# Side-chain recognition between a minibinder and an FMN reductase

The starting design is a 94-residue minibinder that lays several strands and a helix against its target, the FMN reductase of Aliidongia dinghuensis. All structures and outcomes described here come from computation and have not been tested by experiment.

Target sequence: MGLVPAAVTIITARHGALRNGLTATAVTSVSAEPPQLLICVNRQASAEPLIDGAGRFAVNILTPAHEDAARRFAQSKLSAEERFAGGWIDLPSGVPALADALAVFDCRVVQQSRLGTHSLFIGEVLEIATGAGEPLLYHAGRYRTLA

Starting design: DNDDDSLDPDFFQAEMEKDKDGNYDIKLLGEYEKKGEIFDVVVKLKTKGKKHYVTFKQKSEKSGKEKVYKFTAKSPKELEEAFKPIFEDIQKNV

In silico complex, binder last:
């Protein structure tokens, strides 16, 4: 059922001294005032309790230059230290952000639901930072570019 | 181990709309594998006030057989608890 290309993101969070993230494609926005995002996070992901505890997260839209980062944040056995290998800054909130991302959405959780094995978080977009490039895509089990 | 008995869909796509009254219409697409068989999963979540209306549908890619579960919940906690019997039923019948 993954026949439609999807933009690849890394969702990141910090709660206290702990930071982590996960690679995700089940992310979507809604045209609203204020703008809102939906993320769908496996409850066993290391980042889920950080998002839940902090009520804050960032969505980092990737470019093809970030494929290695996307692979690291998709590997459950890597530590947070191994995942955050270079290129990350802290937002004023302390949430990690990818400095050269195509875009970063800094979000505050405004609603959440648990759908069995997954948590849905709806976040209000507080700030948007934009970069340059094209999106990294995921399609049919492979990372792809637009061209 | 017994990972074949755990239902853990891989959700790869989400859609969301919000109406003028603040109600959400959310659709998730996913899949999972159990005992070598792949199932497509569609979850629809609609809100109205504090109520959540949920449809969970799965379809075997091999047989085309579908199972559909529908329920309502009045809070995120009730939503989580409503999924437990659905996942147990799926695990028994897959």

The binder's first strand runs along the target's Thr25 and Ala26, with a backbone hydrogen bond to Thr25, while the preceding loop hydrogen-bonds to the target's Asn42 and His118. Binder residues Phe11, Met16, Ile26 and Leu28 cover a largely nonpolar patch that includes the target's Leu38, Cys40, Leu120 and Ile122. The helix rests on target residues Arg114 to Thr117. Each step makes substitutions in the parent sequence, the best design so far, and is compared with it.

Step 1. F12Y+V43E+F83L is computed to be strongly unfavorable. In the parent, the binder's Val43 and Phe83 both lie against the target's Leu115, and Phe12 meets its Met1. Glutamate brings a charge toward a hydrocarbon side chain, and leucine offers less surface than phenylalanine. Either could be costly, but the variant has no reliable placement on the target from which to judge.

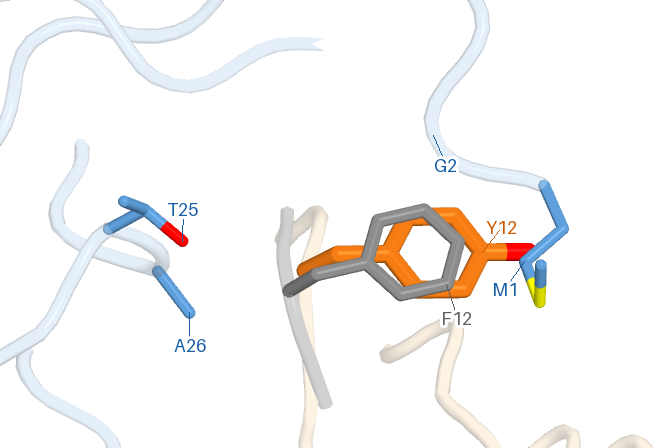
F12Y beside the target's Met1, Thr25 and Ala26, with the old side chain gray, the new one orange and target residues blue. Dashes in these pictures mark polar contacts in a single prediction; the text follows the consensus of the predictions, so the two can differ.

Step 2. With D8H+F11M, computed binding goes down sharply. The binder's Asp8 had hydrogen-bonded to the target's Asn42, and Phe11 had covered its Cys40 and His118. Trading a flat ring for a flexible chain may loosen that fit, although the new arrangement is too uncertain to assign a cause.

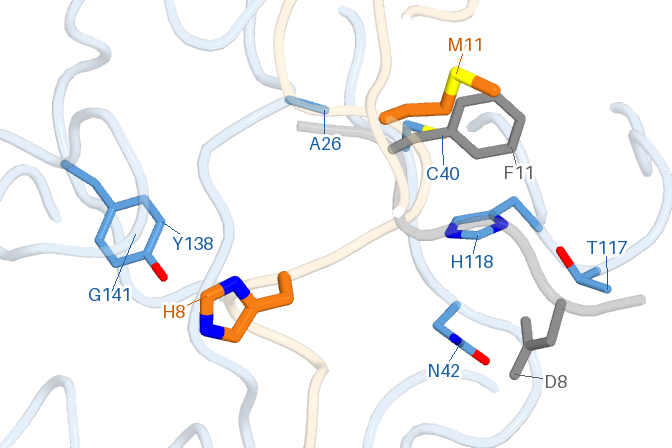
D8H and F11M with the target's Cys40, Asn42, Thr117 and His118.

Step 3. A14G+Y24L+D40I ranks far worse. Glycine removes the methyl group that touches the target's Ala26 and tends to destabilize a strand. Leucine cannot reproduce the hydrogen bond from the binder's Tyr24 to the target's Gln36, while the binder's Asp40 only grazed the target. The model finds no dependable binding position, so these liabilities remain conjecture.

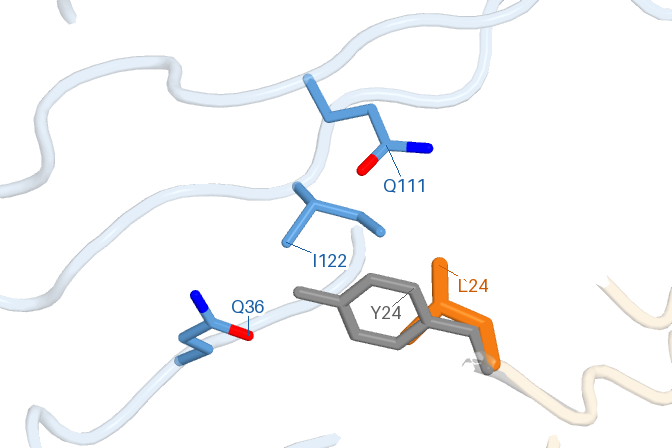
Y24L laid onto the parent's pose, near the target's Gln36, Gln111 and Ile122.

Step 4. L28Q+L79R+F83W is predicted to be harmful. The binder's Leu28 had contacted the target's Cys40 and Leu120, and Leu79 and Phe83 had shared its Leu115. The variant puts an amide, a positive charge and a larger ring into these nonpolar contacts, with the charge near the target's Arg114. A mismatch is plausible, but the docking is unresolved.

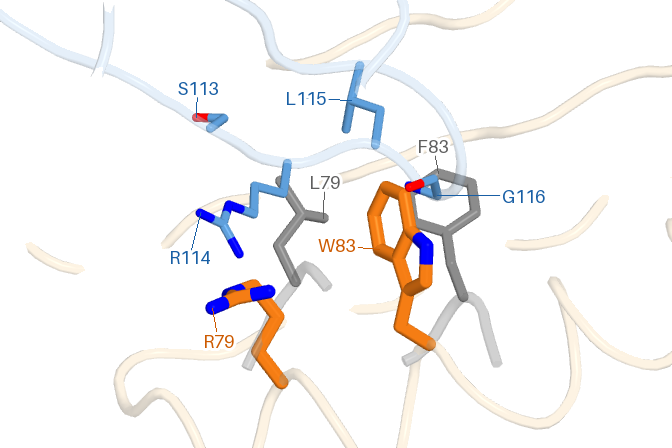
L79R and F83W laid onto the parent's pose, beside the target's Ser113 to Gly116.

Step 5. With D8N+F12H, the modelled interaction gets stronger, and the variant becomes the parent sequence. The binder's Asn8 keeps the hydrogen bond to the target's Asn42 and the contact with Thr117. His12 likewise still meets the target's Met1 and bonds to Thr25 through the backbone. One substitution removes a charge and the other makes a ring more polar, but the unchanged contacts leave the gain unexplained.

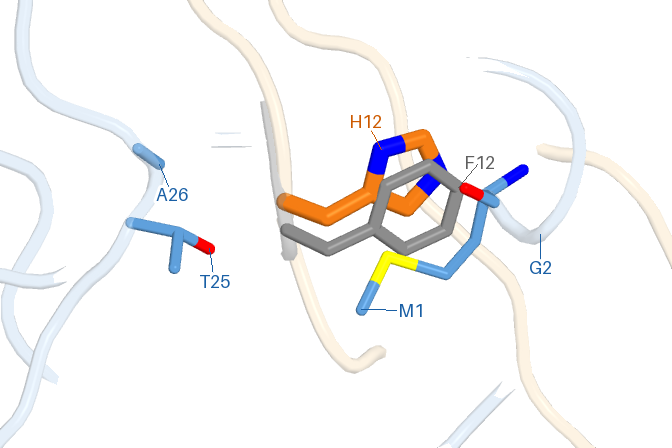
F12H next to the target's Met1, Thr25 and Ala26.

Step 6. M16V+Y24H+F87H ranks much worse. The binder's Met16 had reached the target's Val30, Leu37, Leu38 and Ile122, Tyr24 had spanned Gln36, Gln111 and Ile122, and Phe87 had covered Gly116 and Thr117. All three side chains shrink, and both rings become more polar. Their combined effect may be too much, though no trustworthy complex emerges to show it.

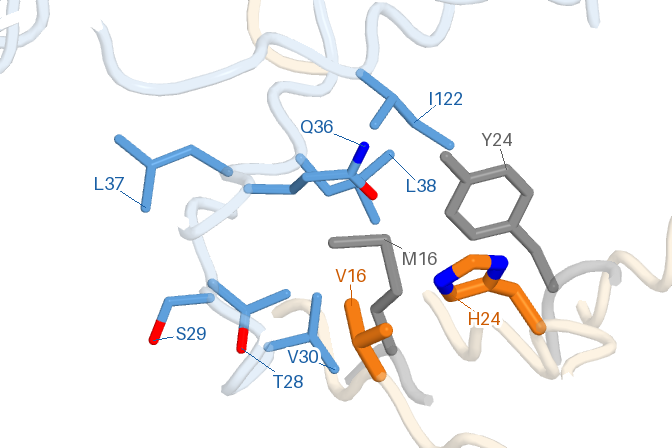
M16V and Y24H laid onto the parent's pose, near the target's Val30, Gln36, Leu38 and Ile122.

Step 7. N8A+K18Q is computed to be favorable and is carried forward. The binder's Ala8 still touches the target's Thr117 but gives up the hydrogen bond to Asn42. Gln18 only skims the target's Gln36, where lysine had made firmer contact, and the binder's Leu79 loses its contact with the target's Arg114. These losses do not explain the gain, but they suggest that the Asn42 bond is dispensable, perhaps because water serves that amide equally well.

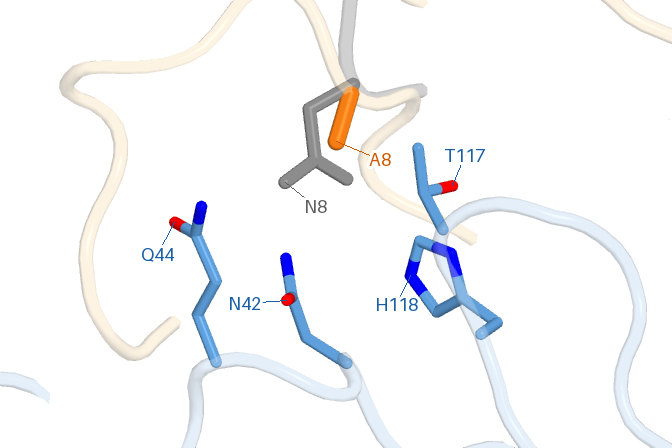
N8A with the target's Asn42, Gln44, Thr117 and His118.

Step 8. M16A+E80D+A82G is predicted to be helpful and gives the new parent sequence. The binder's Ala16 retains only the target's Val30 among methionine's partners, and Tyr24 now reaches Val30 too, possibly using the vacated space. Asp80 lacks glutamate's salt bridge to the target's Arg43, and position 82 has no lasting target contact either way. The binder also loses a backbone hydrogen bond from Ala14 to the target's Thr28 and a contact from Leu79 to its Leu115. No single substitution can be credited.

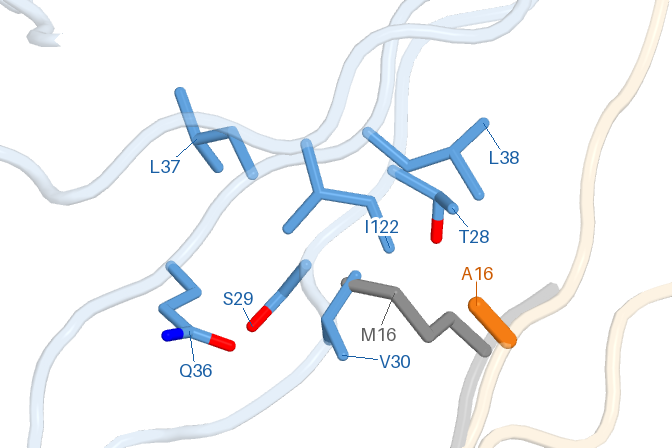
M16A among the target's Val30, Leu37, Leu38 and Ile122.

Step 9. With E17W+L28F, the modelled interaction gets much weaker. Trp17, like the glutamate before it, scarcely reaches the target's Val30. The binder's Phe28 keeps the target's Leu120 but exchanges Cys40 for Leu115, and the whole binder shifts. Its Ala8 leaves the target's Thr117, Phe11 leaves Cys40, and Pro9 loses its backbone hydrogen bond to His118. The ring may be too bulky for leucine's place, and new contacts with the target's Gln36 apparently do not compensate.

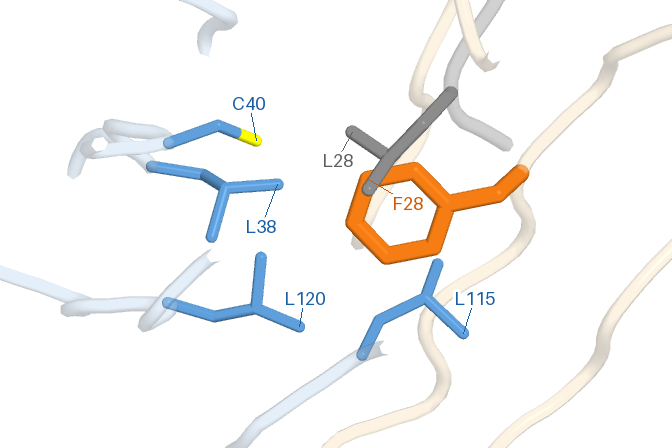
L28F with the target's Leu38, Cys40, Leu115 and Leu120.

Step 10. A14H+F83V is computed to be very unfavorable. Alanine had fitted against the target's Ala26 and Thr28, whereas histidine only brushes Thr28. Val83 keeps the target's Leu115 but not Gly116. The binder moves, gaining a backbone bond to the target's Val30 and a salt bridge to Arg43, but losing the backbone bonds to His118 and Thr25 and Phe11's contact with Cys40. Crowding at position 14 could be prying the strand away.

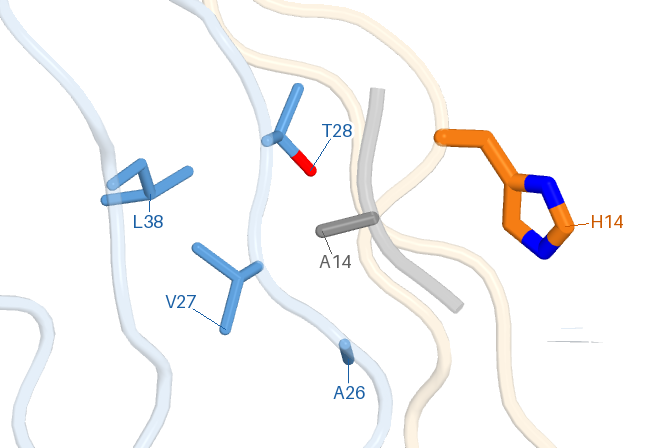
A14H beside the target's Ala26, Thr28 and Leu38.

Step 11. H12S+Y24L is predicted to be harmless but brings no gain, so the parent stays. The binder's Ser12 preserves the hydrogen bond to the target's Thr25, as a backbone interaction allows. Leu24 keeps only the target's Ile122 among tyrosine's partners, while Gln18 settles against Val30 and the binder's His52 loses its bond to the target's Ser113. This tolerance hints that Y24L was not the main problem in step 3, although that parent differed.

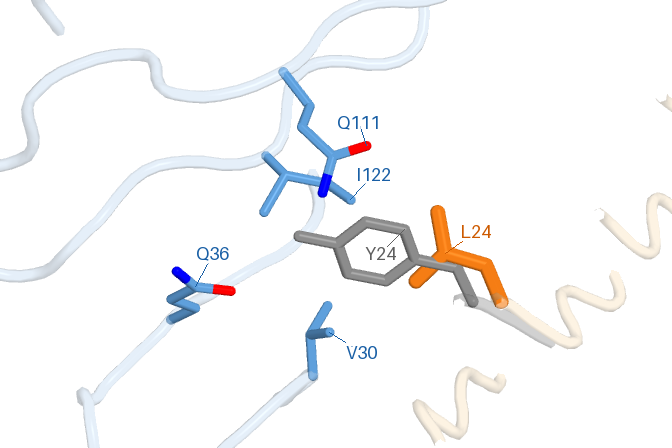
Y24L with the target's Val30, Gln36, Gln111 and Ile122.

Step 12. Q13R+F83M ranks about level with the parent and is not kept. Binder position 13 remains peripheral, and Met83 touches the target's Leu115 and Gly116 just as phenylalanine does, suggesting that a long nonpolar chain can replace the ring. The binder's Val54 and Leu79 gain contact with Leu115 and Asp80 pairs with the target's Arg43, while hydrogen bonds to its Gln36 and Ser113 lapse.

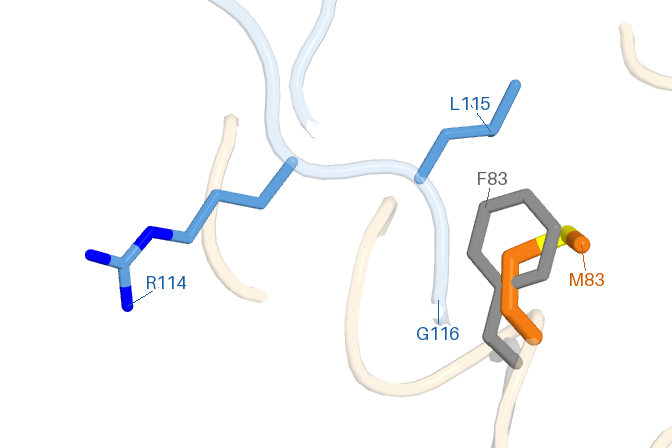
F83M against the target's Arg114, Leu115 and Gly116.

Step 13. With F87Q+I90V, computed binding is essentially unchanged, and the parent stands. The binder's Gln87 touches the target's Gly116 in place of Thr117, and neither residue at position 90 makes a persistent contact. The binder's Leu45 reaches the target's Leu115, while Tyr24 loses its bond to Gln36.

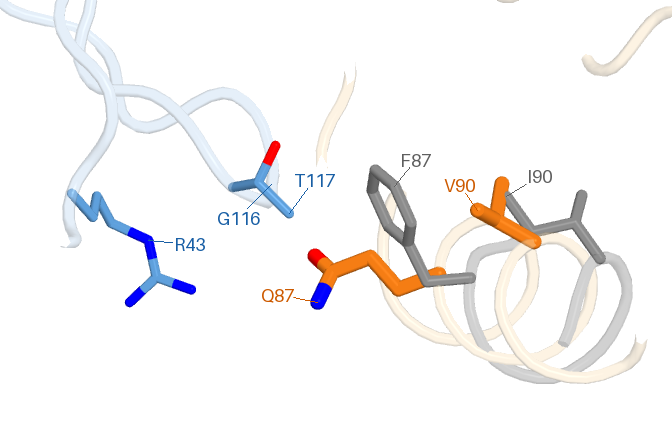
F87Q and I90V with the target's Arg43, Gly116 and Thr117.

Step 14. E15M+F87Q is computed to be neutral and is not adopted. Binder position 15 hardly meets the target's Thr28 with either side chain. Gln87 contacts both Gly116 and Thr117 on the target, and Leu45 again reaches its Leu115. Taken with step 13, this suggests that the small, fairly polar residues of this target loop need no aromatic partner.

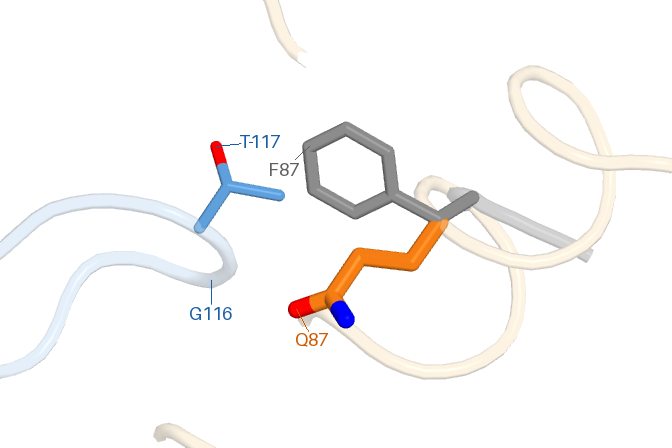
F87Q beside the target's Gly116 and Thr117.

Step 15. A14K+L79Y ranks far worse. The binder's Lys14 leaves the target's Ala26 and extends to Leu38 and Cys40, bringing a charged side chain onto nonpolar surface. Tyr79 hydrogen-bonds to the target's Ser113 and lies along Arg114 and Leu115, where leucine had little contact. Although the helix gains contacts, the binder loses its backbone bonds to the target's His118 and Thr25, and Leu28 leaves Cys40. As in step 10, a larger residue at position 14 may disturb the strand.

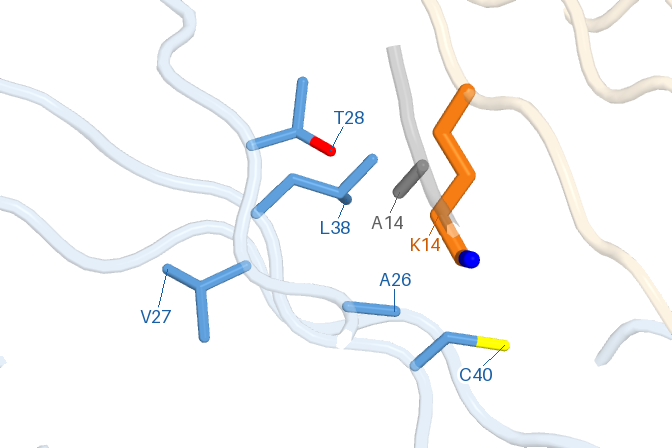
A14K with the target's Ala26, Thr28, Leu38 and Cys40.

The best design is the one from step 8, carrying D8A+F12H+M16A+K18Q+E80D+A82G relative to the start. It ranks far better than the starting design, and its interface is predicted with confidence.

Final design: DNDDDSLAPDFHQAEAEQDKDGNYDIKLLGEYEKKGEIFDVVVKLKTKGKKHYVTFKQKSEKSGKEKVYKFTAKSPKELDEGFKPIFEDIQKNV

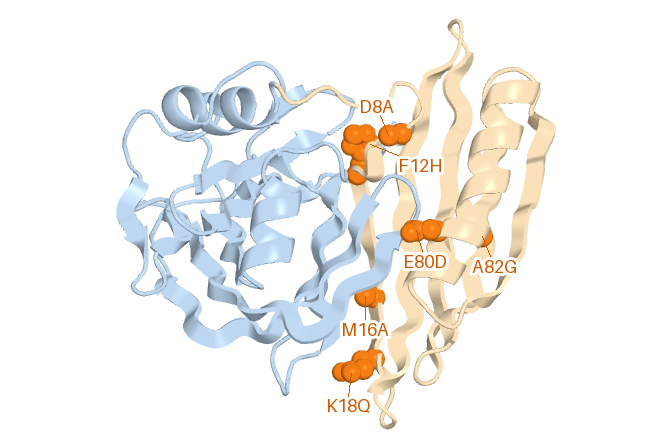
The final complex, with the target pale blue, the binder pale orange and side chains that differ from the start as orange spheres.

For this target, the predictions favor a binder that preserves the backbone hydrogen bonds from its Pro9 to the target's His118 and from position 12 to Thr25. They favor nonpolar side chains like Phe11, Ile26 and Leu28 over the target's Leu38, Cys40 and Leu120, alanine at position 14, and phenylalanine or methionine at position 83 against Leu115 and Gly116. Alanine suffices at binder positions 8 and 16, position 24 accepts tyrosine or leucine near the target's Ile122, and position 87 accepts phenylalanine or glutamine. Side-chain bonds to the target's Asn42, Gln36, Ser113 and Arg43 appear optional.

Because the substitutions came in groups, the cautions are inferences. The predictions disfavor glycine or bulky residues at binder position 14, a polar or larger residue at 28, and charge beside the target's Leu115. They also disfavor gaining contacts along the helix at the cost of the backbone bonds.